The target was glutamyl-tRNA amidotransferase from an unclassified Candidatus Omnitrophota organism.

Target sequence: MLLEDKIYKDYVGALKARDKSKSDFLSFIRAELKNKAISLKKEKLDDAEVIGVLNKQKKRLEETKESISSSSRKELIENVNNELAVLEKYLPEPLDDESILKIIEESILEIGALSIKDMGKVMKQVLAKTSGKADSRKISEIVRQKLSSL

Starting minibinder: GEEEELELLRRIVAANEAGDYDRMDELVEEYLRRYQPGLLREFQYYLRLAERYQRDPASLSQDERDDLVVLKTKADQIVAILTAYYNEKINQ

Folding the sequences together gives this model.
């Protein structure tokens, strides 16, 4: 079953269950998928394209959560957490630390990175190779540490 | 009618594509008033906070700044839904 079809099935399920917050959020996600398909001049997205859209939305929600992390308004944080939980259902399992480190080390070698001056180039390649299966903040901390120790 | 709704959606999408976000927000408010009134009050609150922030960021309390961050996300979600709906209607 294509990931977009699973999202549609879950959207219909949320409507039937009268789970308004979930159905509203999945309605938004489905709209983003349709808009992306139109921008790519496609009738339907493949799973990699769907994952790309979902990761963009996850990043936006994580930025929102960080912005309000000190808020006394617990309902705001709870809503963001609920939406993140919905997105995470469709996303691939994150890479473990050993896999992330291997990708970073291989990228440093492939680029011939020698110092912190190369951080942008290394980050670009590592983020492409991890393909949304790893936290970019975590990656940047590791890359900075490794390049600084050269 | 349907022609009025479609024309308003077209204007929203056009304003968004042009980067005319103040105009887009005005058109979204009008759309919500006519066709989705259950969303109007929260969207109007977003507009008031956004205007105050643009004019004088210091005028917002921390609670209002937190609200604005979340409300901006919800406003963007509304625009995405309206854009998809418009594109669907013009393909019928």
């Amino acid at each position: 079953m294509l990931l977009e079809d699973k999202i549609y099935k879950d959207y219909v399920g949320a409507l039937k269950a009268r789970d308004k917050s979930k159905s509203d959020f999945l309605s938004f996600i489905r709209a983003e998928l349709k808009n992306k398909a139109i921008s790519l001049k496609k009738e339907k997205l493949d799973d990699a394209e769907v994952i790309g859209v979902l990761n963009k939305q996850k990043k936006r929600l994580e930025e929102t959560k960080e912005s309000i992390s000190s808020s006394s308004r617990k309902e705001l944080i709870e809503n963001v957490n609920n939406e993140l939980a919905v997105l995470e259902k469709y996303l691939p399992e994150p890479l473990d630390d050993e896999s992330i480190l291997k990708i970073i080390e291989e990228s440093i070698l492939e680029i011939g990175a020698l110092s912190i001056k190369d951080m942008g180039k290394v980050m670009k390649q590592v983020l492409a190779k991890t393909s949304g299966k790893a936290d970019s903040r975590k990656i940047s901390e590791i890359v900075r540490q490794k390049l600084s120790s050269l | 009618g349907e022609e009025e709704e479609l024309e308003l959606l077209r204007r929203i999408v056009a304003a968004n594509e042009a980067g005319d976000y103040d105009r887009m927000d005005e058109l979204v408010e009008e759309y919500l008033r006519r066709y989705q009134p259950g969303l109007l009050r929260e969207f109007q609150y977003y507009l008031r906070l956004a205007e105050r922030y643009q004019r004088d960021p210091a005028s917002l309390s921390q609670d209002e700044r937190d609200d604005l961050v979340v409300l901006k996300t919800k406003a963007d979600q509304i625009v995405a839904i309206l854009t998809a709906y418009y594109n669907e209607k013009i393909n019928q």

Every binding outcome here was computed from a predicted structure, and neither structures nor outcomes were measured.

## Round 1: positions 77 and 84

The binder mutations Q to G at position 77 and A to N at position 84 were flagged for a large predicted affinity loss. Q77 had rested against target F28, and A84 against target A31 and K34. The variant could not be placed reliably, so its contacts offered no explanation, though glycine may have destabilized the binder's fourth helix. The starting sequence remained the working design.

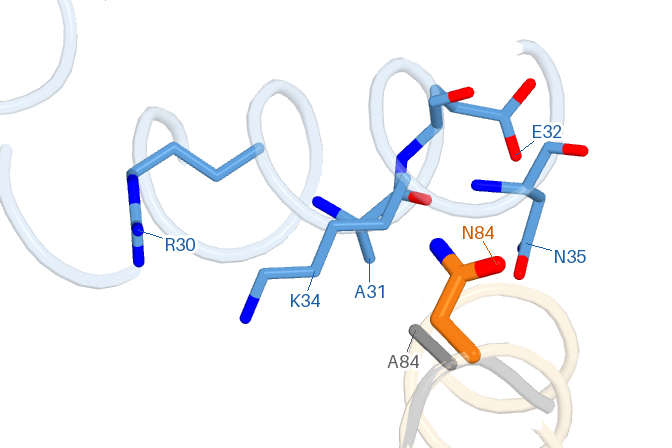
A to N at position 84, overlaid on the earlier pose, with the old side chain gray, the new one orange and target residues including A31, K34 and N35 blue. In every panel, a dashed line is a polar contact in that particular model; a bond that most other predictions lack is treated as absent in the text.

## Round 2: positions 66 and 85

Once D to E at position 66 and Y to E at position 85 were in the sequence, predicted affinity was much higher. E66 kept the aspartate's contacts with target I68 and S71 and added a salt bridge to target R73, which binder D63 now also bridged. Neither residue at position 85 touched the target consistently, so glutamate's longer reach at 66 was the likelier cause, though it was not tested alone. Both mutations entered the working design.

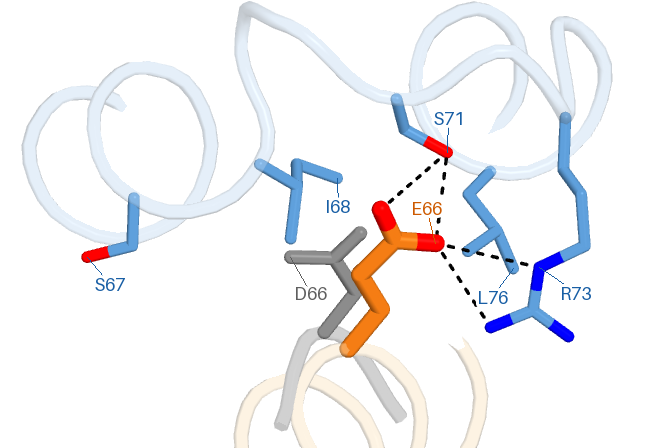
D to E at position 66, with target I68, S71 and R73.

## Round 3: positions 81 and 84

Binding-wise, the variant with I to T at position 81 and A to V at position 84 was predicted to be severely impaired. I81 had covered target F28 and A31, and A84 had shared the A31 contact. No dependable binding arrangement emerged. A polar group on that hydrophobic patch, or crowding by valine, may have been responsible. Neither mutation was kept.

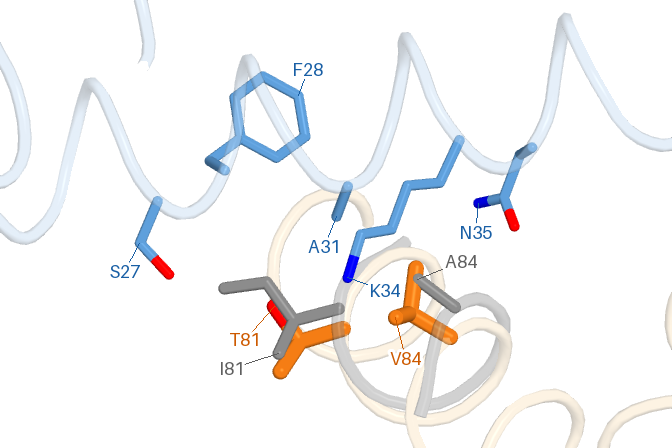
I to T at position 81 and A to V at position 84, with target F28, A31 and K34.

## Round 4: positions 84 and 88

Swapping A to L at position 84 and E to A at position 88 left a much weaker predicted binder. Leucine still met target A31 and K34 but lacked alanine's backbone hydrogen bond to target N35, while removing E88 erased a salt bridge to target K34. A new hydrogen bond from binder N87 to target N35 apparently did not compensate, and the pair was dropped.

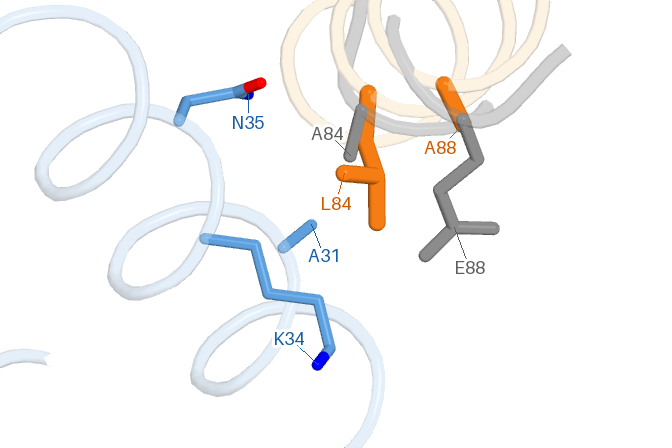
A to L at position 84 and E to A at position 88, with target A31, K34 and N35.

## Round 5: positions 69 and 80

V to I at position 69 with A to S at position 80 was flagged as making little difference to predicted affinity. Isoleucine retained target S67 and I68 but lost T64. Serine stayed against target F28 and added hydrogen bonds to E32 and N35. The extra polar contacts brought no net benefit, and the working design stood.

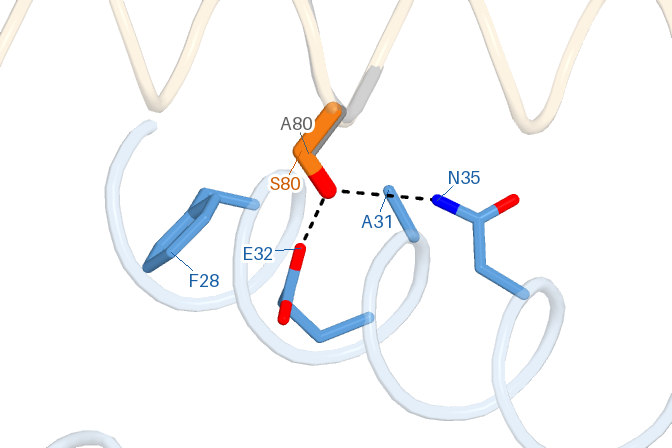
A to S at position 80, with target F28, E32 and N35.

## Round 6: positions 73 and 81

With T to V at position 73 and I to A at position 81 in place, computed affinity was lower. Valine had no hydroxyl to maintain threonine's hydrogen bond to target T64. Alanine only grazed target A31 and no longer reached F28, suggesting that this patch needed more hydrophobic coverage. Either loss could have mattered, and both mutations were discarded.

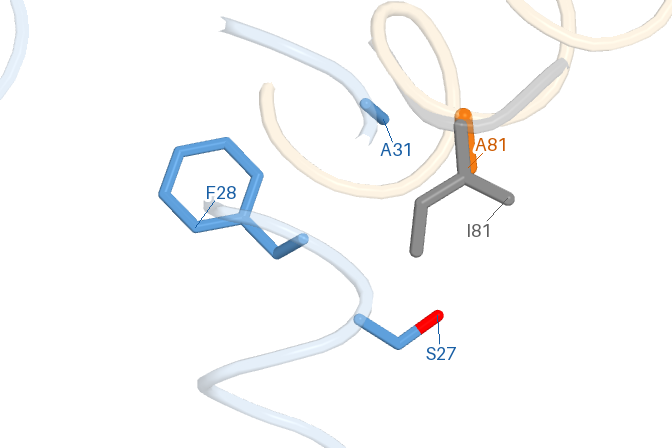
I to A at position 81, with target S27, F28 and A31.

## Round 7: positions 66 and 84

The variant carrying E to D at position 66 and A to V at position 84 was greatly impaired in modelled binding. The shorter acid lost its salt bridge to target R73, as did binder D63, undoing the contacts gained in round 2. Valine, like leucine earlier, gave up the backbone hydrogen bond to target N35. The two effects could not be separated, and E66 and A84 stayed.

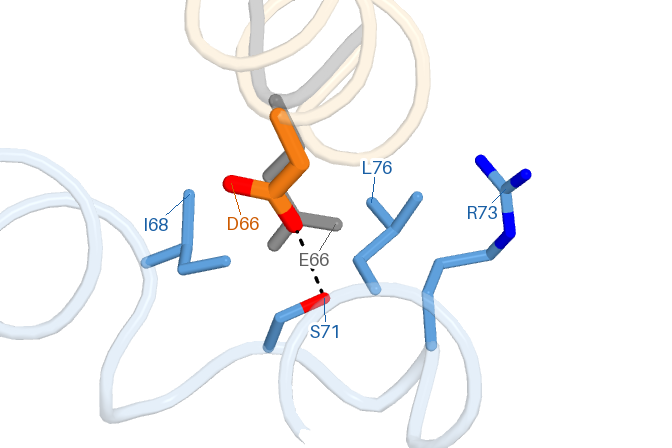
E to D at position 66, with target I68, S71 and R73.

## Round 8: positions 73 and 87

Swapping T to L at position 73 and N to Y at position 87 gave a stronger predicted binder. Leucine traded the hydrogen bond to target T64 for packing against target R60 and L61, plausibly a good match for the nonpolar parts of those side chains. Binder D76 also regained a salt bridge to target R60. Tyrosine lay against target I38, as asparagine had, and its ring may have contributed. Both mutations joined the working design.

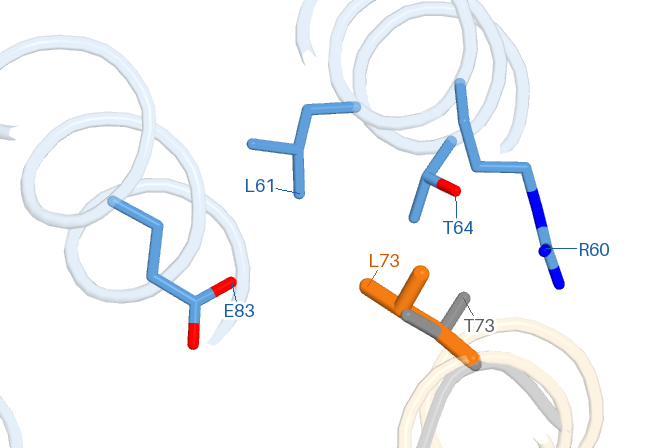
T to L at position 73, with target R60, L61 and T64.

## Round 9: positions 76 and 80

The flag on D to E at position 76 and A to K at position 80 was for roughly unchanged predicted affinity. Either acid at 76 paired with target R60. Lysine preserved alanine's contacts and added a salt bridge to target E32, while binder A84 lost touch with target K34. Position 80 seemed to have room for a long side chain, but neither mutation was adopted.

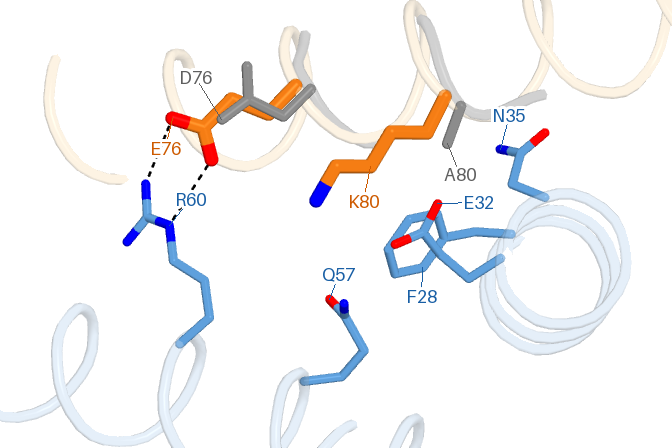
D to E at position 76 and A to K at position 80, with target F28, E32, N35 and R60.

## Round 10: positions 70 and 72

Once V to F at position 70 and K to Y at position 72 were introduced, expected affinity was about the same. Valine had only brushed target I68 and L76, whereas phenylalanine settled against target L76, N79 and V80. Position 72 stayed at the fringe of target R60. Binder D63 lost its hold on target R73, perhaps cancelling the added packing. The working design did not change.

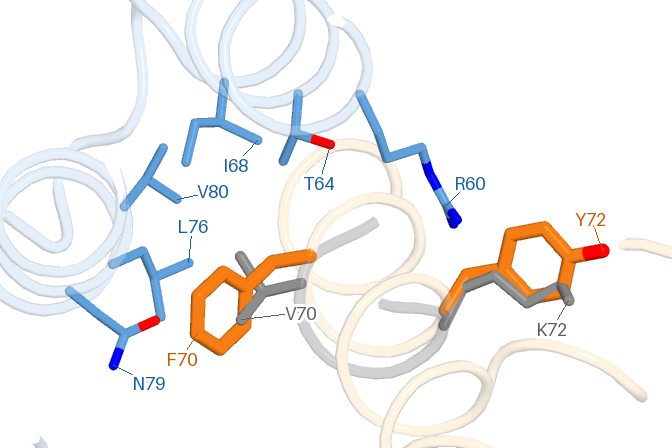
V to F at position 70 and K to Y at position 72, with target R60, L76, N79 and V80.

## Round 11: positions 66 and 81

In predicted binding, the variant with E to Y at position 66 and I to Y at position 81 was impaired. Y66 lay along target I68, S70 and S71, but the salt bridges from binder positions 63 and 66 to target R73 disappeared. Y81 lost target F28 and only skimmed S27 and A31, suggesting that bulk could not replace isoleucine's shape. The pair was set aside.

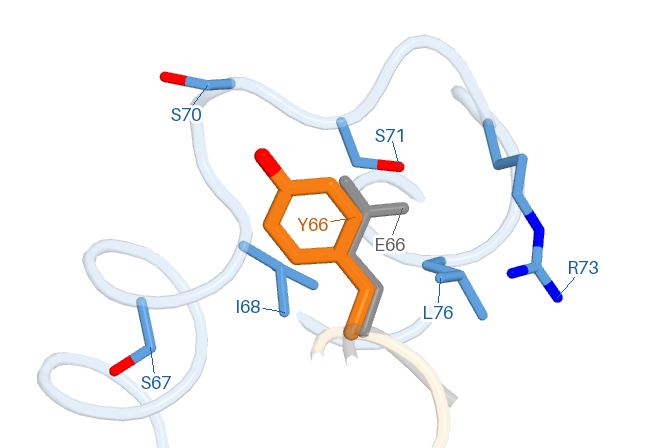
E to Y at position 66, with target I68, S70, S71 and R73.

## Round 12: positions 66 and 67

Swapping E to Q at position 66 and D to Y at position 67 left a binder predicted to be about equally good. Binder positions 63, 66 and 67 all lost their salt bridges to target R73. Instead, glutamine hydrogen-bonded to target S70 and the backbone of S67, and tyrosine leaned on target R73 and L76. These contacts apparently could stand in for charge pairing, but the working design kept its acids.

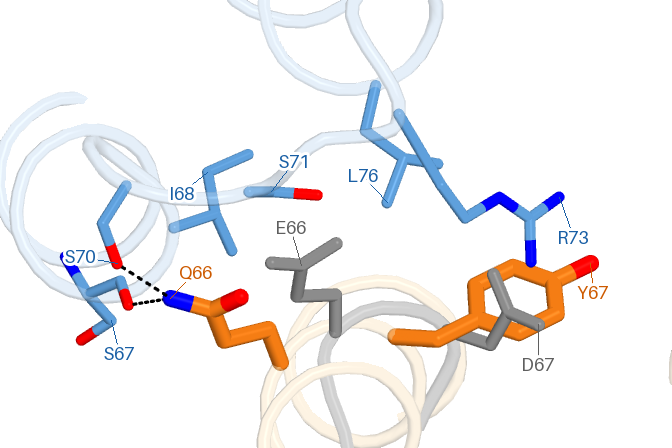
E to Q at position 66 and D to Y at position 67, with target S67, S70, R73 and L76.

## Round 13: positions 67 and 73

D to Q at position 67 and L to Y at position 73 drew a flag for a large computed affinity loss. Glutamine touched target R73 without aspartate's salt bridge, and binder E66 lost its bridge too. Tyrosine kept leucine's partners and added a hydrogen bond to target E83. Weakened charge pairing was a plausible cause, although a poor fit of the larger ring could not be excluded. Neither mutation was carried forward.

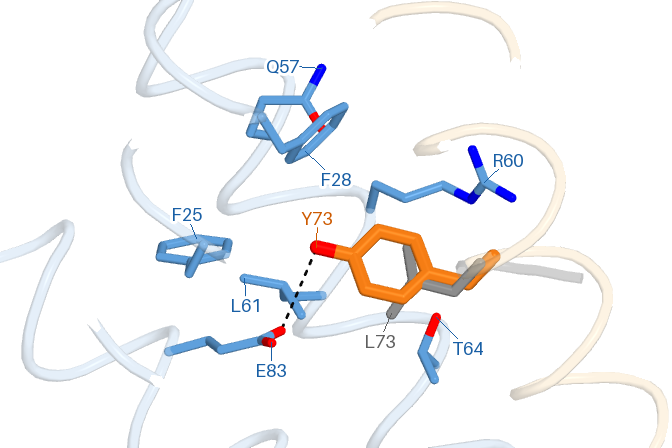
L to Y at position 73, with target R60, L61 and E83.

## Round 14: positions 66 and 77

With E to H at position 66 and Q to L at position 77 in the sequence, predicted affinity was far lower. E66 had engaged target I68, S71 and R73, and Q77 had lain against target F28. The variant's placement was too uncertain to show what replaced those contacts or which mutation mattered more. Both were rejected.

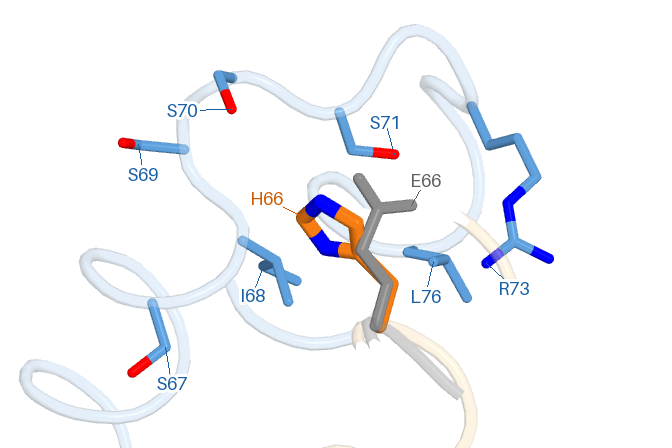
E to H at position 66, overlaid on the earlier pose, with target I68, S71 and R73.

## Round 15: positions 73 and 85

Binding-wise, the variant with L to V at position 73 and E to Y at position 85 was modelled as impaired. Valine scarcely reached target R60 and T64 and lost L61, while binder I81 slipped off target A31. Position 85 again made no lasting contact, so the shorter side chain at 73 was the more likely cause. L73 and E85 were retained.

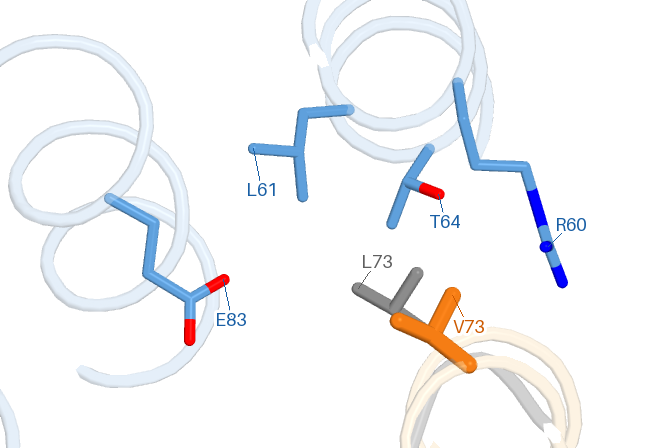
L to V at position 73, with target R60, L61 and T64.

## Round 16: positions 66 and 84

Swapping E to K at position 66 and A to R at position 84 produced a far weaker predicted binder. Lysine found a hydrogen bond to target S70 but could not pair with target R73, and binder D63 also let go of that residue. R84 lost the backbone hydrogen bond to target N35 and, despite bonding to the backbone of target R30, brought like charges together there. Repulsion may have hurt at both sites, and neither mutation was kept.

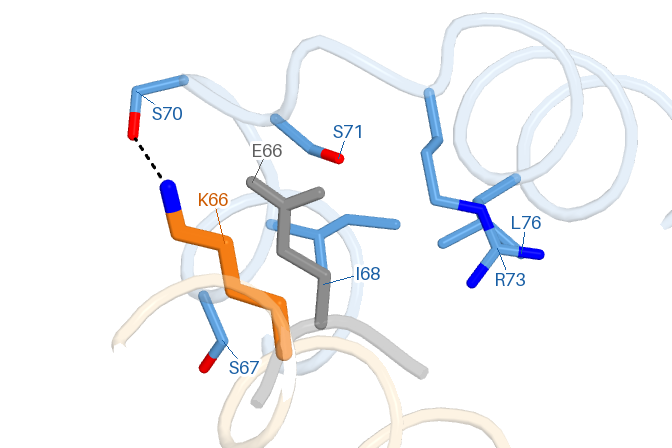
E to K at position 66, with target S70, S71 and R73.

## What the predictions favored

The best design came from round 8 and was predicted to bind far better than the start. It carried D to E at position 66, T to L at position 73, Y to E at position 85 and N to Y at position 87.

Final sequence: GEEEELELLRRIVAANEAGDYDRMDELVEEYLRRYQPGLLREFQYYLRLAERYQRDPASLSQDEREDLVVLKLKADQIVAILTAEYYEKINQ

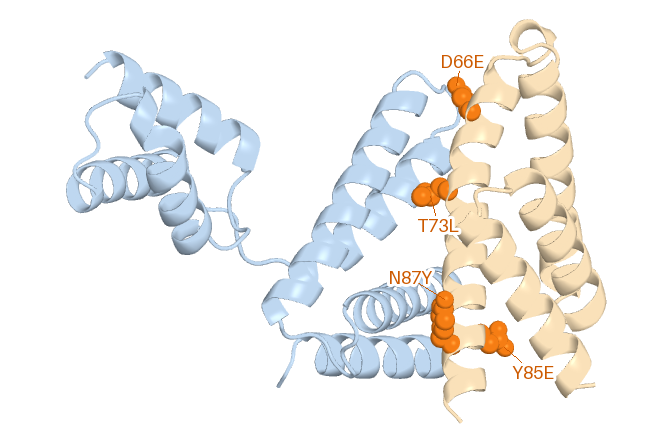
The final complex, with the target pale blue, the binder pale orange and side chains that differ from the start as orange spheres.

The binder's fourth helix carried the interface, and because mutations came in pairs, preferences at single positions remained inferences. At one end, the predictions favored acidic D63, E66 and D67 around target R73, with Q66 plus Y67 a comparable alternative. In the middle, they favored leucine at 73 against target R60 and L61, an acid at 76 for target R60, and keeping Q77 and hydrophobic I81 over target F28. At the other end, they favored small A84 beside target A31 and N35, with Y87 on target I38 and acidic E88 paired with target K34. Binder positions 69, 70, 72 and 80 tolerated the mutations tried.

The predictions argued most consistently against enlarging A84, since every variant that did so fared far worse. They also disfavored replacing I81, putting valine or tyrosine at 73, and giving up the salt bridges to target R73 without adequate replacement contacts.